Q: The site on this glutaredoxin family protein from a Spirochaetales bacterium mixes lysines and arginines with exposed hydrophobic side chains. How does a minibinder accommodate both?

Target: MIDRAYFDRSGATEGDPKVYLYALSDCEHCRAGMAYLDAHRIPYRYVYVDQLPPEVRINFKKEVGRRFYRNLLFPMLELPNGELLFGFEEPIWREKLDLPSL

Starting binder: QTIEEILDENFGSLSPEDKEELKELAIYGLMDDEHESEKTIREDLEAGFKEFKKIMEEAGASGYSEEELKSIFERLVEAVKEARKQQ

The predicted pose of the binder on its target:
């Protein structure tokens, strides 16, 4: 996966990150996912994958393909157990993060 | 023409492991998300071609000119674009 050093951006909630978000810098679904995490006061870090060096981005794409048999689908959320969620879907994020309905 | 057909047609003598690495580069590494900018796509194609050449060199495939590798790579890129249209 991507080196944690690239996750220098943080959400609105302070504290040690519980999850890591993979985003694109101009992406409506990514903004929706971030807003969801912020609303639930979940500490997270995020990276804009489109701002990474291209060789890092290509290796990331290949690794996700090898491990999950999928192409990227933004945003992606890396859970504490190493599971990767593809795309923002509120019911799925709510279940996986054990959150109440808003 | 599919990615597998291009690889089999042009690189039939490569080991299964080397073909798999090329297939992973094409299917995953060169696939772009619909929200990626044209600049990012161009950067990834340049880096992808460098990775493609590295894989061929490590596989011991010395019988190809730079022009031949570029031509085959461009066919892989076109196959990826076609696969994207099917989605």
């Amino acid at each position: 996966m991507i080196d944690r050093a690239y996750f220098d951006r943080s959400g609105a909630t302070e504290g040690d990150p519980k999850v890591y978000l993979y985003a694109l810098s101009d992406c409506e679904h990514c903004r929706a996912g971030m807003a969801y995490l912020d609303a639930h006061r979940i500490p997270y870090r995020y990276v804009y994958v489109d701002q990474l060096p291209p060789e890092v981005r290509i290796n990331f794409k290949k690794e996700v393909g090898r491990r999950f048999y999928r192409n990227l689908l933004f945003p992606m959320l890396e859970l504490p157990n190493g599971e990767l969620l593809f795309g923002f879907e509120e019911p799925i994020w709510r279940e996986k993060l054990d959150l109440p309905s808003l | 023409q599919t990615i597998e057909e291009i690889l089999d047609e042009n690189f039939g003598s490569l080991s299964p492991e080397d073909k798999e690495e090329l297939k992973e580069l094409a299917i995953y590494g060169l696939m772009d998300d619909e929200h990626e900018s044209e600049k990012t796509i161009r950067e990834d194609l340049e880096a992808g071609f460098k990775e493609f050449k590295k894989i061929m060199e490590e596989a011991g495939a010395s019988g190809y000119s730079e022009e031949e590798l570029k031509s085959i790579f461009e066919r892989l890129v076109e196959a990826v674009k076609e696969a994207r249209k099917q989605q």

A: It has to balance charge pairing against close packing, here mainly using its second and third helices and the loop between them. All structures and binding effects discussed are computed estimates, untested by experiment. Each variant is compared with the template, the best design so far, and swaps are always in the binder.

Q: What does H35G/M56L do? Loop residue H35 grazes target L24, while M56, in helix 3, has no steady contact.

A: It ranks better and becomes the template. Neither position gains contacts, but binder E21 now pairs with target K62, and binder D33 trades target F74 for K61 and the L72 backbone. Glycine may let the loop resettle, though the swaps cannot be separated.

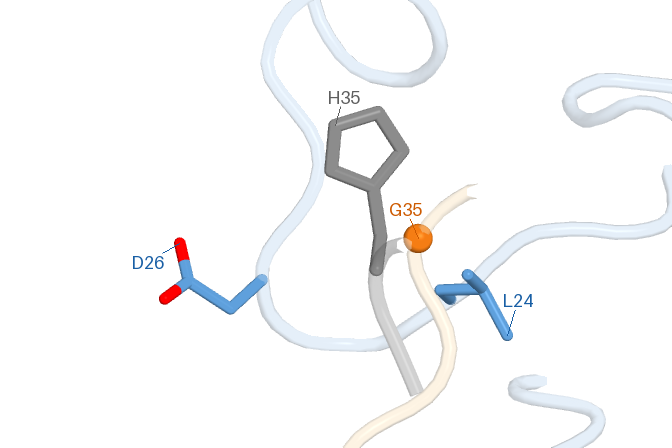
H35G near target L24 and D26, with the old side chain gray, the new orange and target residues blue. In every panel, a dashed line is a polar contact in that particular model; only those that persist from model to model count as bonds in the text.

Q: And L25Y/D33M? L25, in helix 2, rests on target K62, and D33 holds K61 and L72.

A: It is predicted to diminish binding greatly. Y25 moves to target I58, and M33 touches a broad patch including F74 but forms no salt bridge. Binder I27 also loses its backbone hydrogen bond to target N71, so the bulk may displace helix 2.

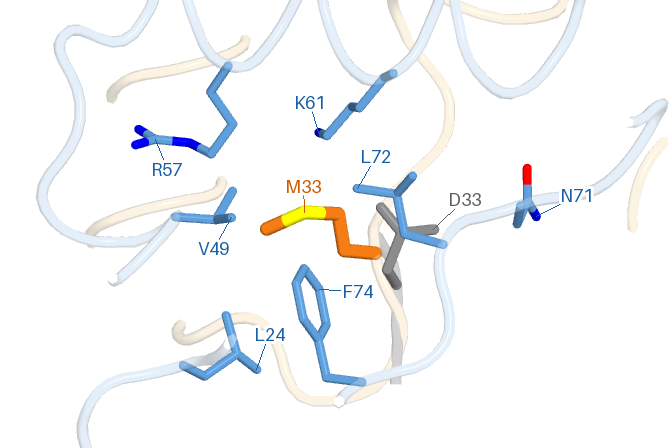
D33M among target V49, R57, K61, L72 and F74.

Q: In E21D/E51W/R84S, both glutamates pair with target K62, and R84, in helix 4, hydrogen-bonds to target N71. What happens?

A: It ranks worse. D21 keeps its salt bridge, S84 loses contact, and W51 lies against target N59 and K62. Packing may be a poor substitute for charge beside that lysine.

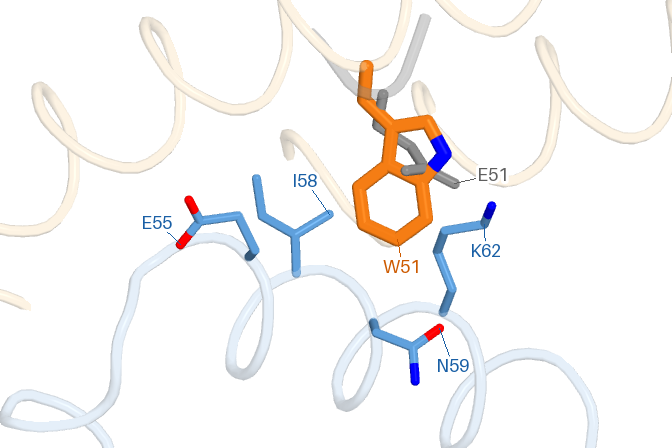
E51W beside target I58, N59 and K62.

Q: What about Y28F/R84S? Y28, in helix 2, lies against target G65, Y69 and R70, and R84 bonds to N71.

A: By the model, it is less likely to bind. F28 loses target Y69, and S84 again makes no steady contact. The tyrosine hydroxyl may help seat the ring, but its effect is not isolated.

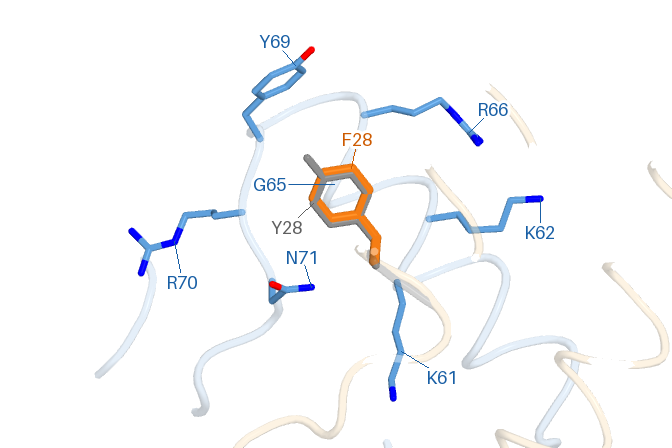
Y28F near target G65, Y69 and R70.

Q: Take E36D/E43L/I55M. Loop residue E36 pairs with target K61. In helix 3, E43 touches target P54 and pairs with R57, while I55 skims K62.

A: It ranks far worse. All three replacements only brush the target, and both salt bridges vanish. Aspartate is probably too short, and leucine has no charge to offer arginine.

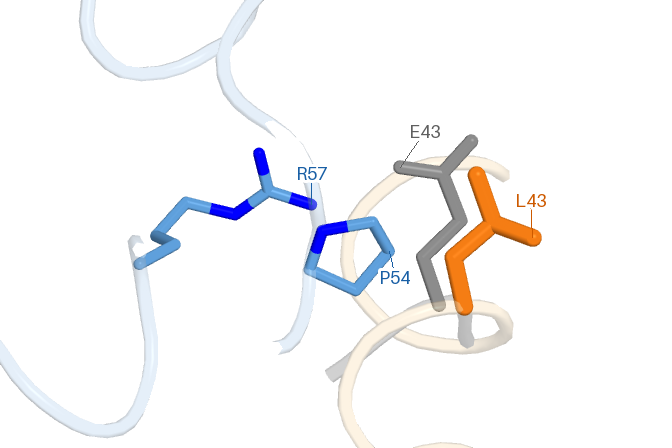
E43L beside target P54 and R57.

Q: And E36D/E43Q, at the same partners of target K61 and R57?

A: That is predicted to be damaging. Q43 keeps target P54 but not the salt bridge, and D36 has no steady contact. Preserving shape at 43 apparently cannot offset the lost ion pairs.

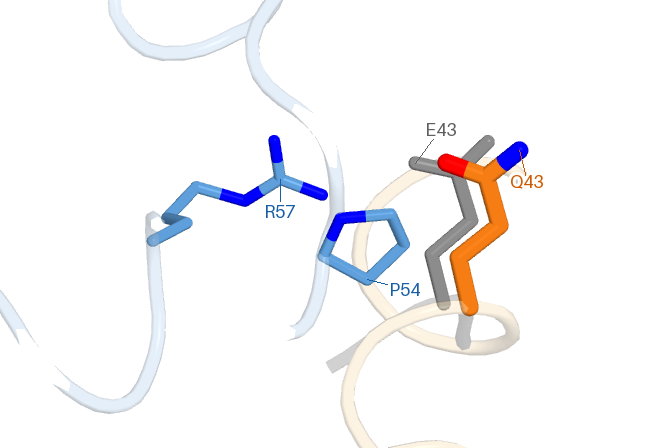
E43Q next to target P54 and R57.

Q: How does E24D/D33L/E51M fare? These acids pair with target R66, K61 and K62, respectively.

A: It ranks worse. D24 retains its bridge, but L33 packs against target K61, L72 and F74, and M51 against E55 and I58. The lost charges, along with binder Y28 slipping off target Y69 and R70, may outweigh that packing.

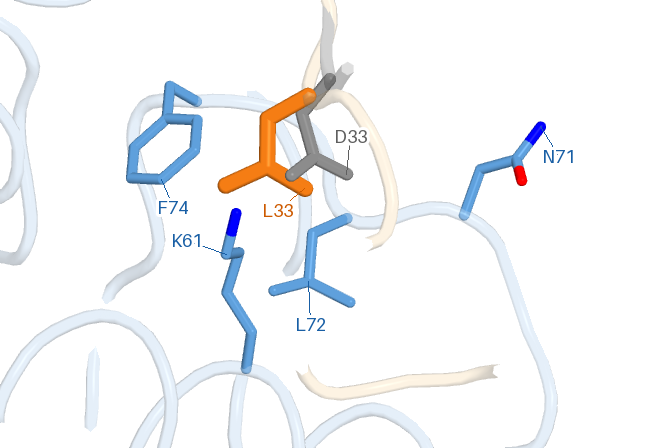
D33L among target K61, L72 and F74.

Q: Y28S/E51H replaces the ring over target G65, Y69 and R70, and an acid paired with K62. What follows?

A: The model makes it much less likely to bind. S28 touches only target K62, and H51 meets I58 and K62 without a bridge. Binder E24 and I27 also lose their polar links, suggesting that the ring anchors helix 2.

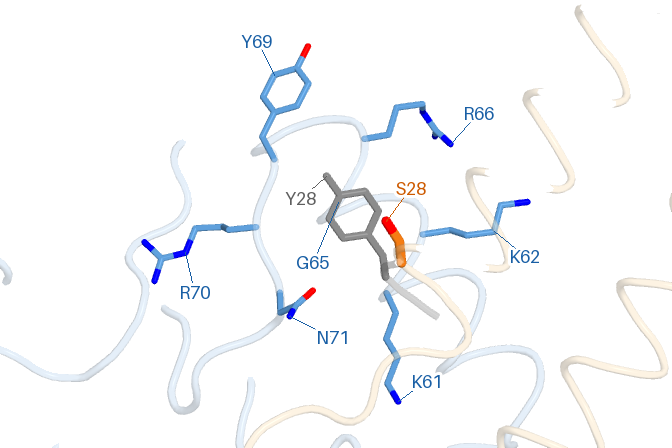
Y28S near target K62, G65, Y69 and R70.

Q: What of M31L/E36D? Loop residue M31 grazes target K61 and N71, and E36 pairs with K61.

A: It ranks worse. L31 makes the same faint contacts, while D36 again fails to form the bridge. Glutamate's extra methylene probably supplies the necessary reach.

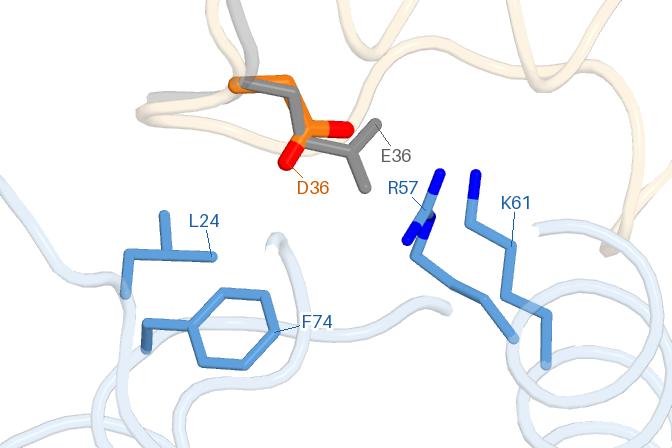
E36D near target L24 and K61.

Q: And K23Y/R84K? K23, in helix 2, has no steady contact, and R84 bonds to target N71.

A: It is predicted to boost binding and becomes the template. Neither new residue steadily touches the target, though binder M31 regains a backbone hydrogen bond to target K61 that the starting design has. The contacts leave the gain largely unexplained, but R84's bond appears dispensable.

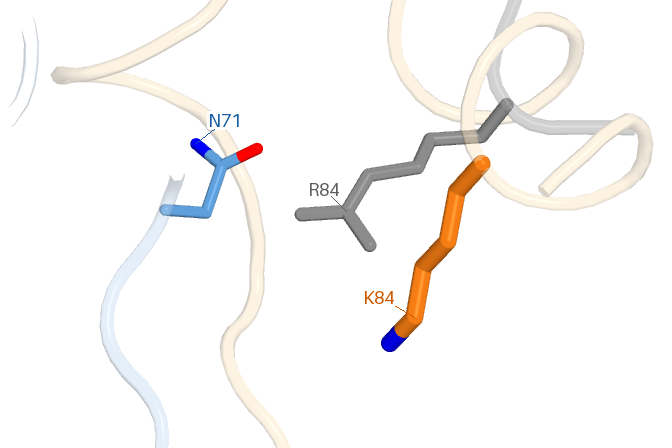
R84K near target N71.

Q: What happens with E24S/Y28F/D33R? E24 pairs with target R66, Y28 now also hydrogen-bonds to the G65 backbone, and D33 holds K61 and L72.

A: It ranks far worse. S24 loses its bridge, F28 loses the hydrogen bond, and R33 brings positive charge close to target K61. Repulsion probably compounds the missing polar contacts.

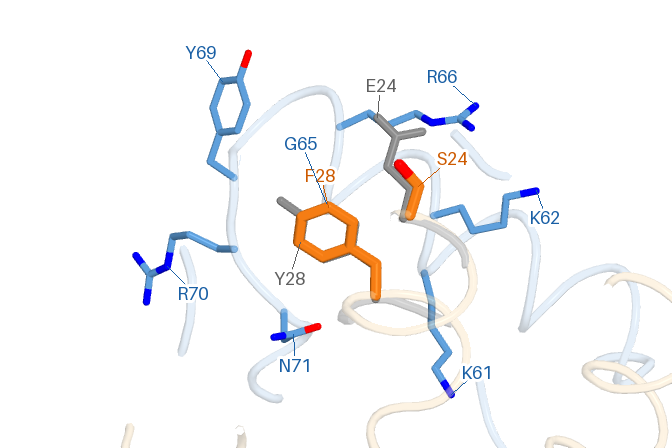
Y28F and E24S near target K62, G65, R66 and Y69.

Q: And E43W/A47L? Both helix 3 residues sit against target P54, with E43 also pairing with R57.

A: It is predicted to be severely damaging. No reliable bound arrangement emerges, so new contacts cannot be described. There may be too little room beside the proline.

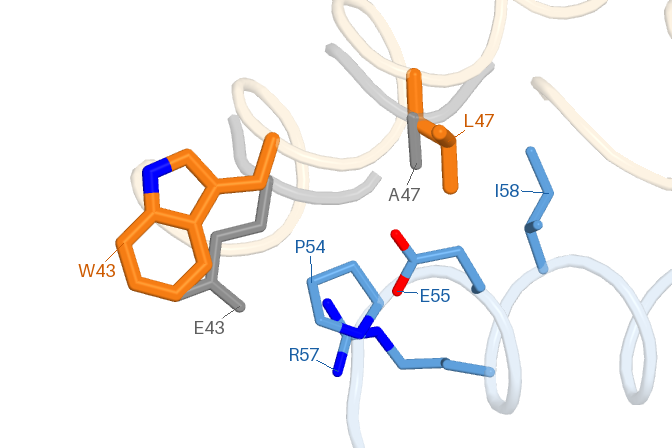
E43W and A47L near target P54 and R57.

Q: Consider E24D/D32P/D33A. E24 pairs with target R66, loop residue D32 has no steady contact, and D33 holds K61 and L72.

A: It ranks better and becomes the template. D24 keeps its bridge, P32 grazes target K61, and A33 nestles against L72 and F74, while binder E36 gains target L24. Proline may stiffen the loop as alanine fits the hydrophobic patch, although no swap earns sole credit.

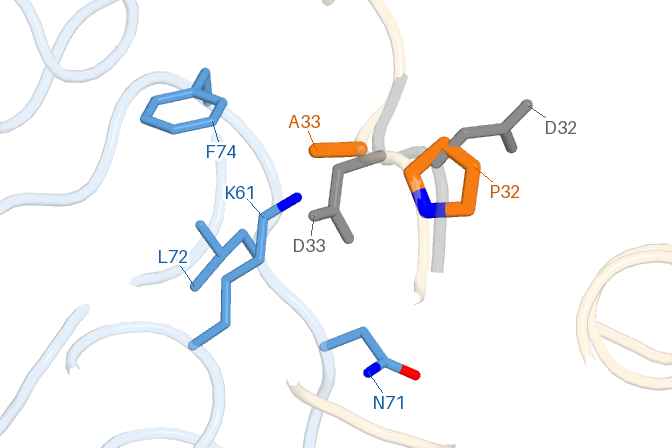
D32P and D33A beside target K61, L72 and F74.

Q: What does A33G/D44L do? A33 touches target L72 and F74. D44, in helix 3, lies against R57 and I58 and pairs with R57 and K61.

A: It is predicted to diminish binding. G33 leaves the hydrophobic patch, and L44 touches target I58 and K61 without either salt bridge. Both losses plausibly matter.

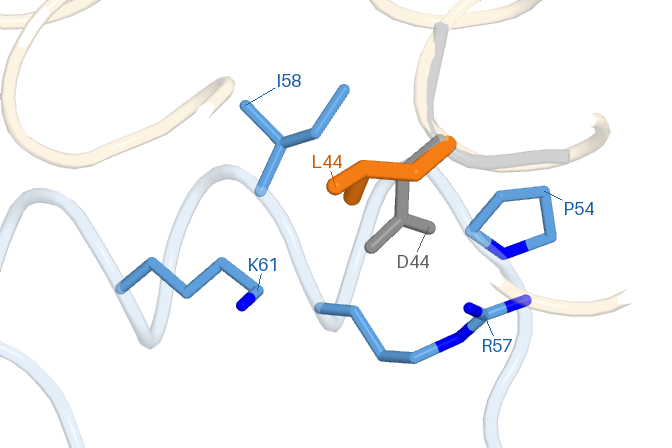
D44L among target R57, I58 and K61.

Q: And E21Q/A33L/E34D? E21 now pairs with target K62 and R66, A33 rests on L72 and F74, and E34 skims L24 and F74.

A: It is less likely to bind, by the model. Q21 loses contact, L33 exchanges target F74 for K61, and D34 only brushes L24. The missing charge and a poorer loop fit are likely causes.

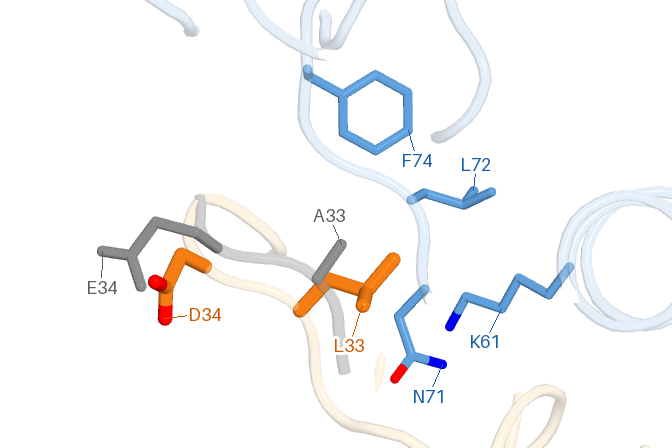
A33L and E34D near target K61, L72 and F74.

Q: How about L25E/P32Y? L25 lightly touches target I58 and K62, and P32 grazes K61.

A: It ranks worse. E25 gains a salt bridge to target K62, while Y32 still only grazes K61. The contacts do not explain the decline, though losing proline could loosen the loop.

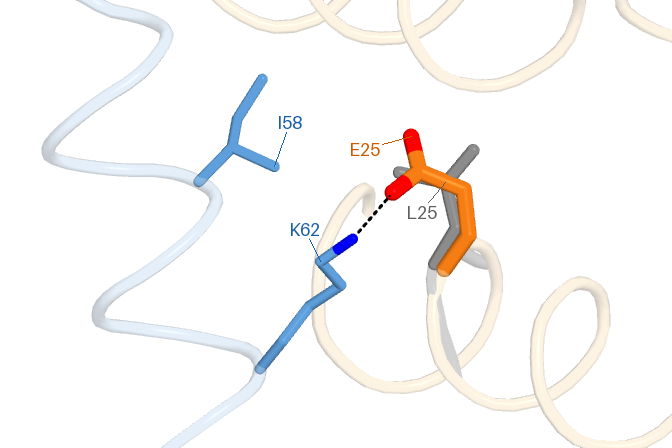
L25E near target I58 and K62.

Q: Which design comes out best overall?

A: The one carrying K23Y/E24D/D32P/D33A/H35G/M56L/R84K, which ranks far better than the start and has a confidently modelled interface.

Final binder: QTIEEILDENFGSLSPEDKEELYDLAIYGLMPAEGESEKTIREDLEAGFKEFKKILEEAGASGYSEEELKSIFERLVEAVKEAKKQQ

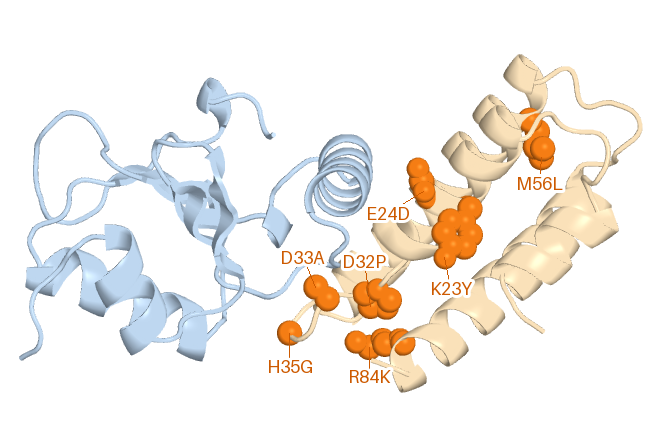
The final complex, with the target pale blue, the binder pale orange and side chains changed from the start as orange spheres.

Q: What does this target want from a binder?

A: The predictions favor acids facing its basic residues: binder E21 and E51 at target K62, D24 at R66, the longer E36 at K61, E43 at R57, and D44 between R57 and K61. They also favor tyrosine at binder 28 against the target G65 backbone, a compact A47 against target P54, and a loop with P32, G35 and a small A33 on target L72 and F74.

They disfavor neutralizing those helix acids, shortening E36, placing positive charge near target K61, and adding bulk at binder 33 or beside target P54. Since every variant combines swaps, these preferences for individual positions remain inferences.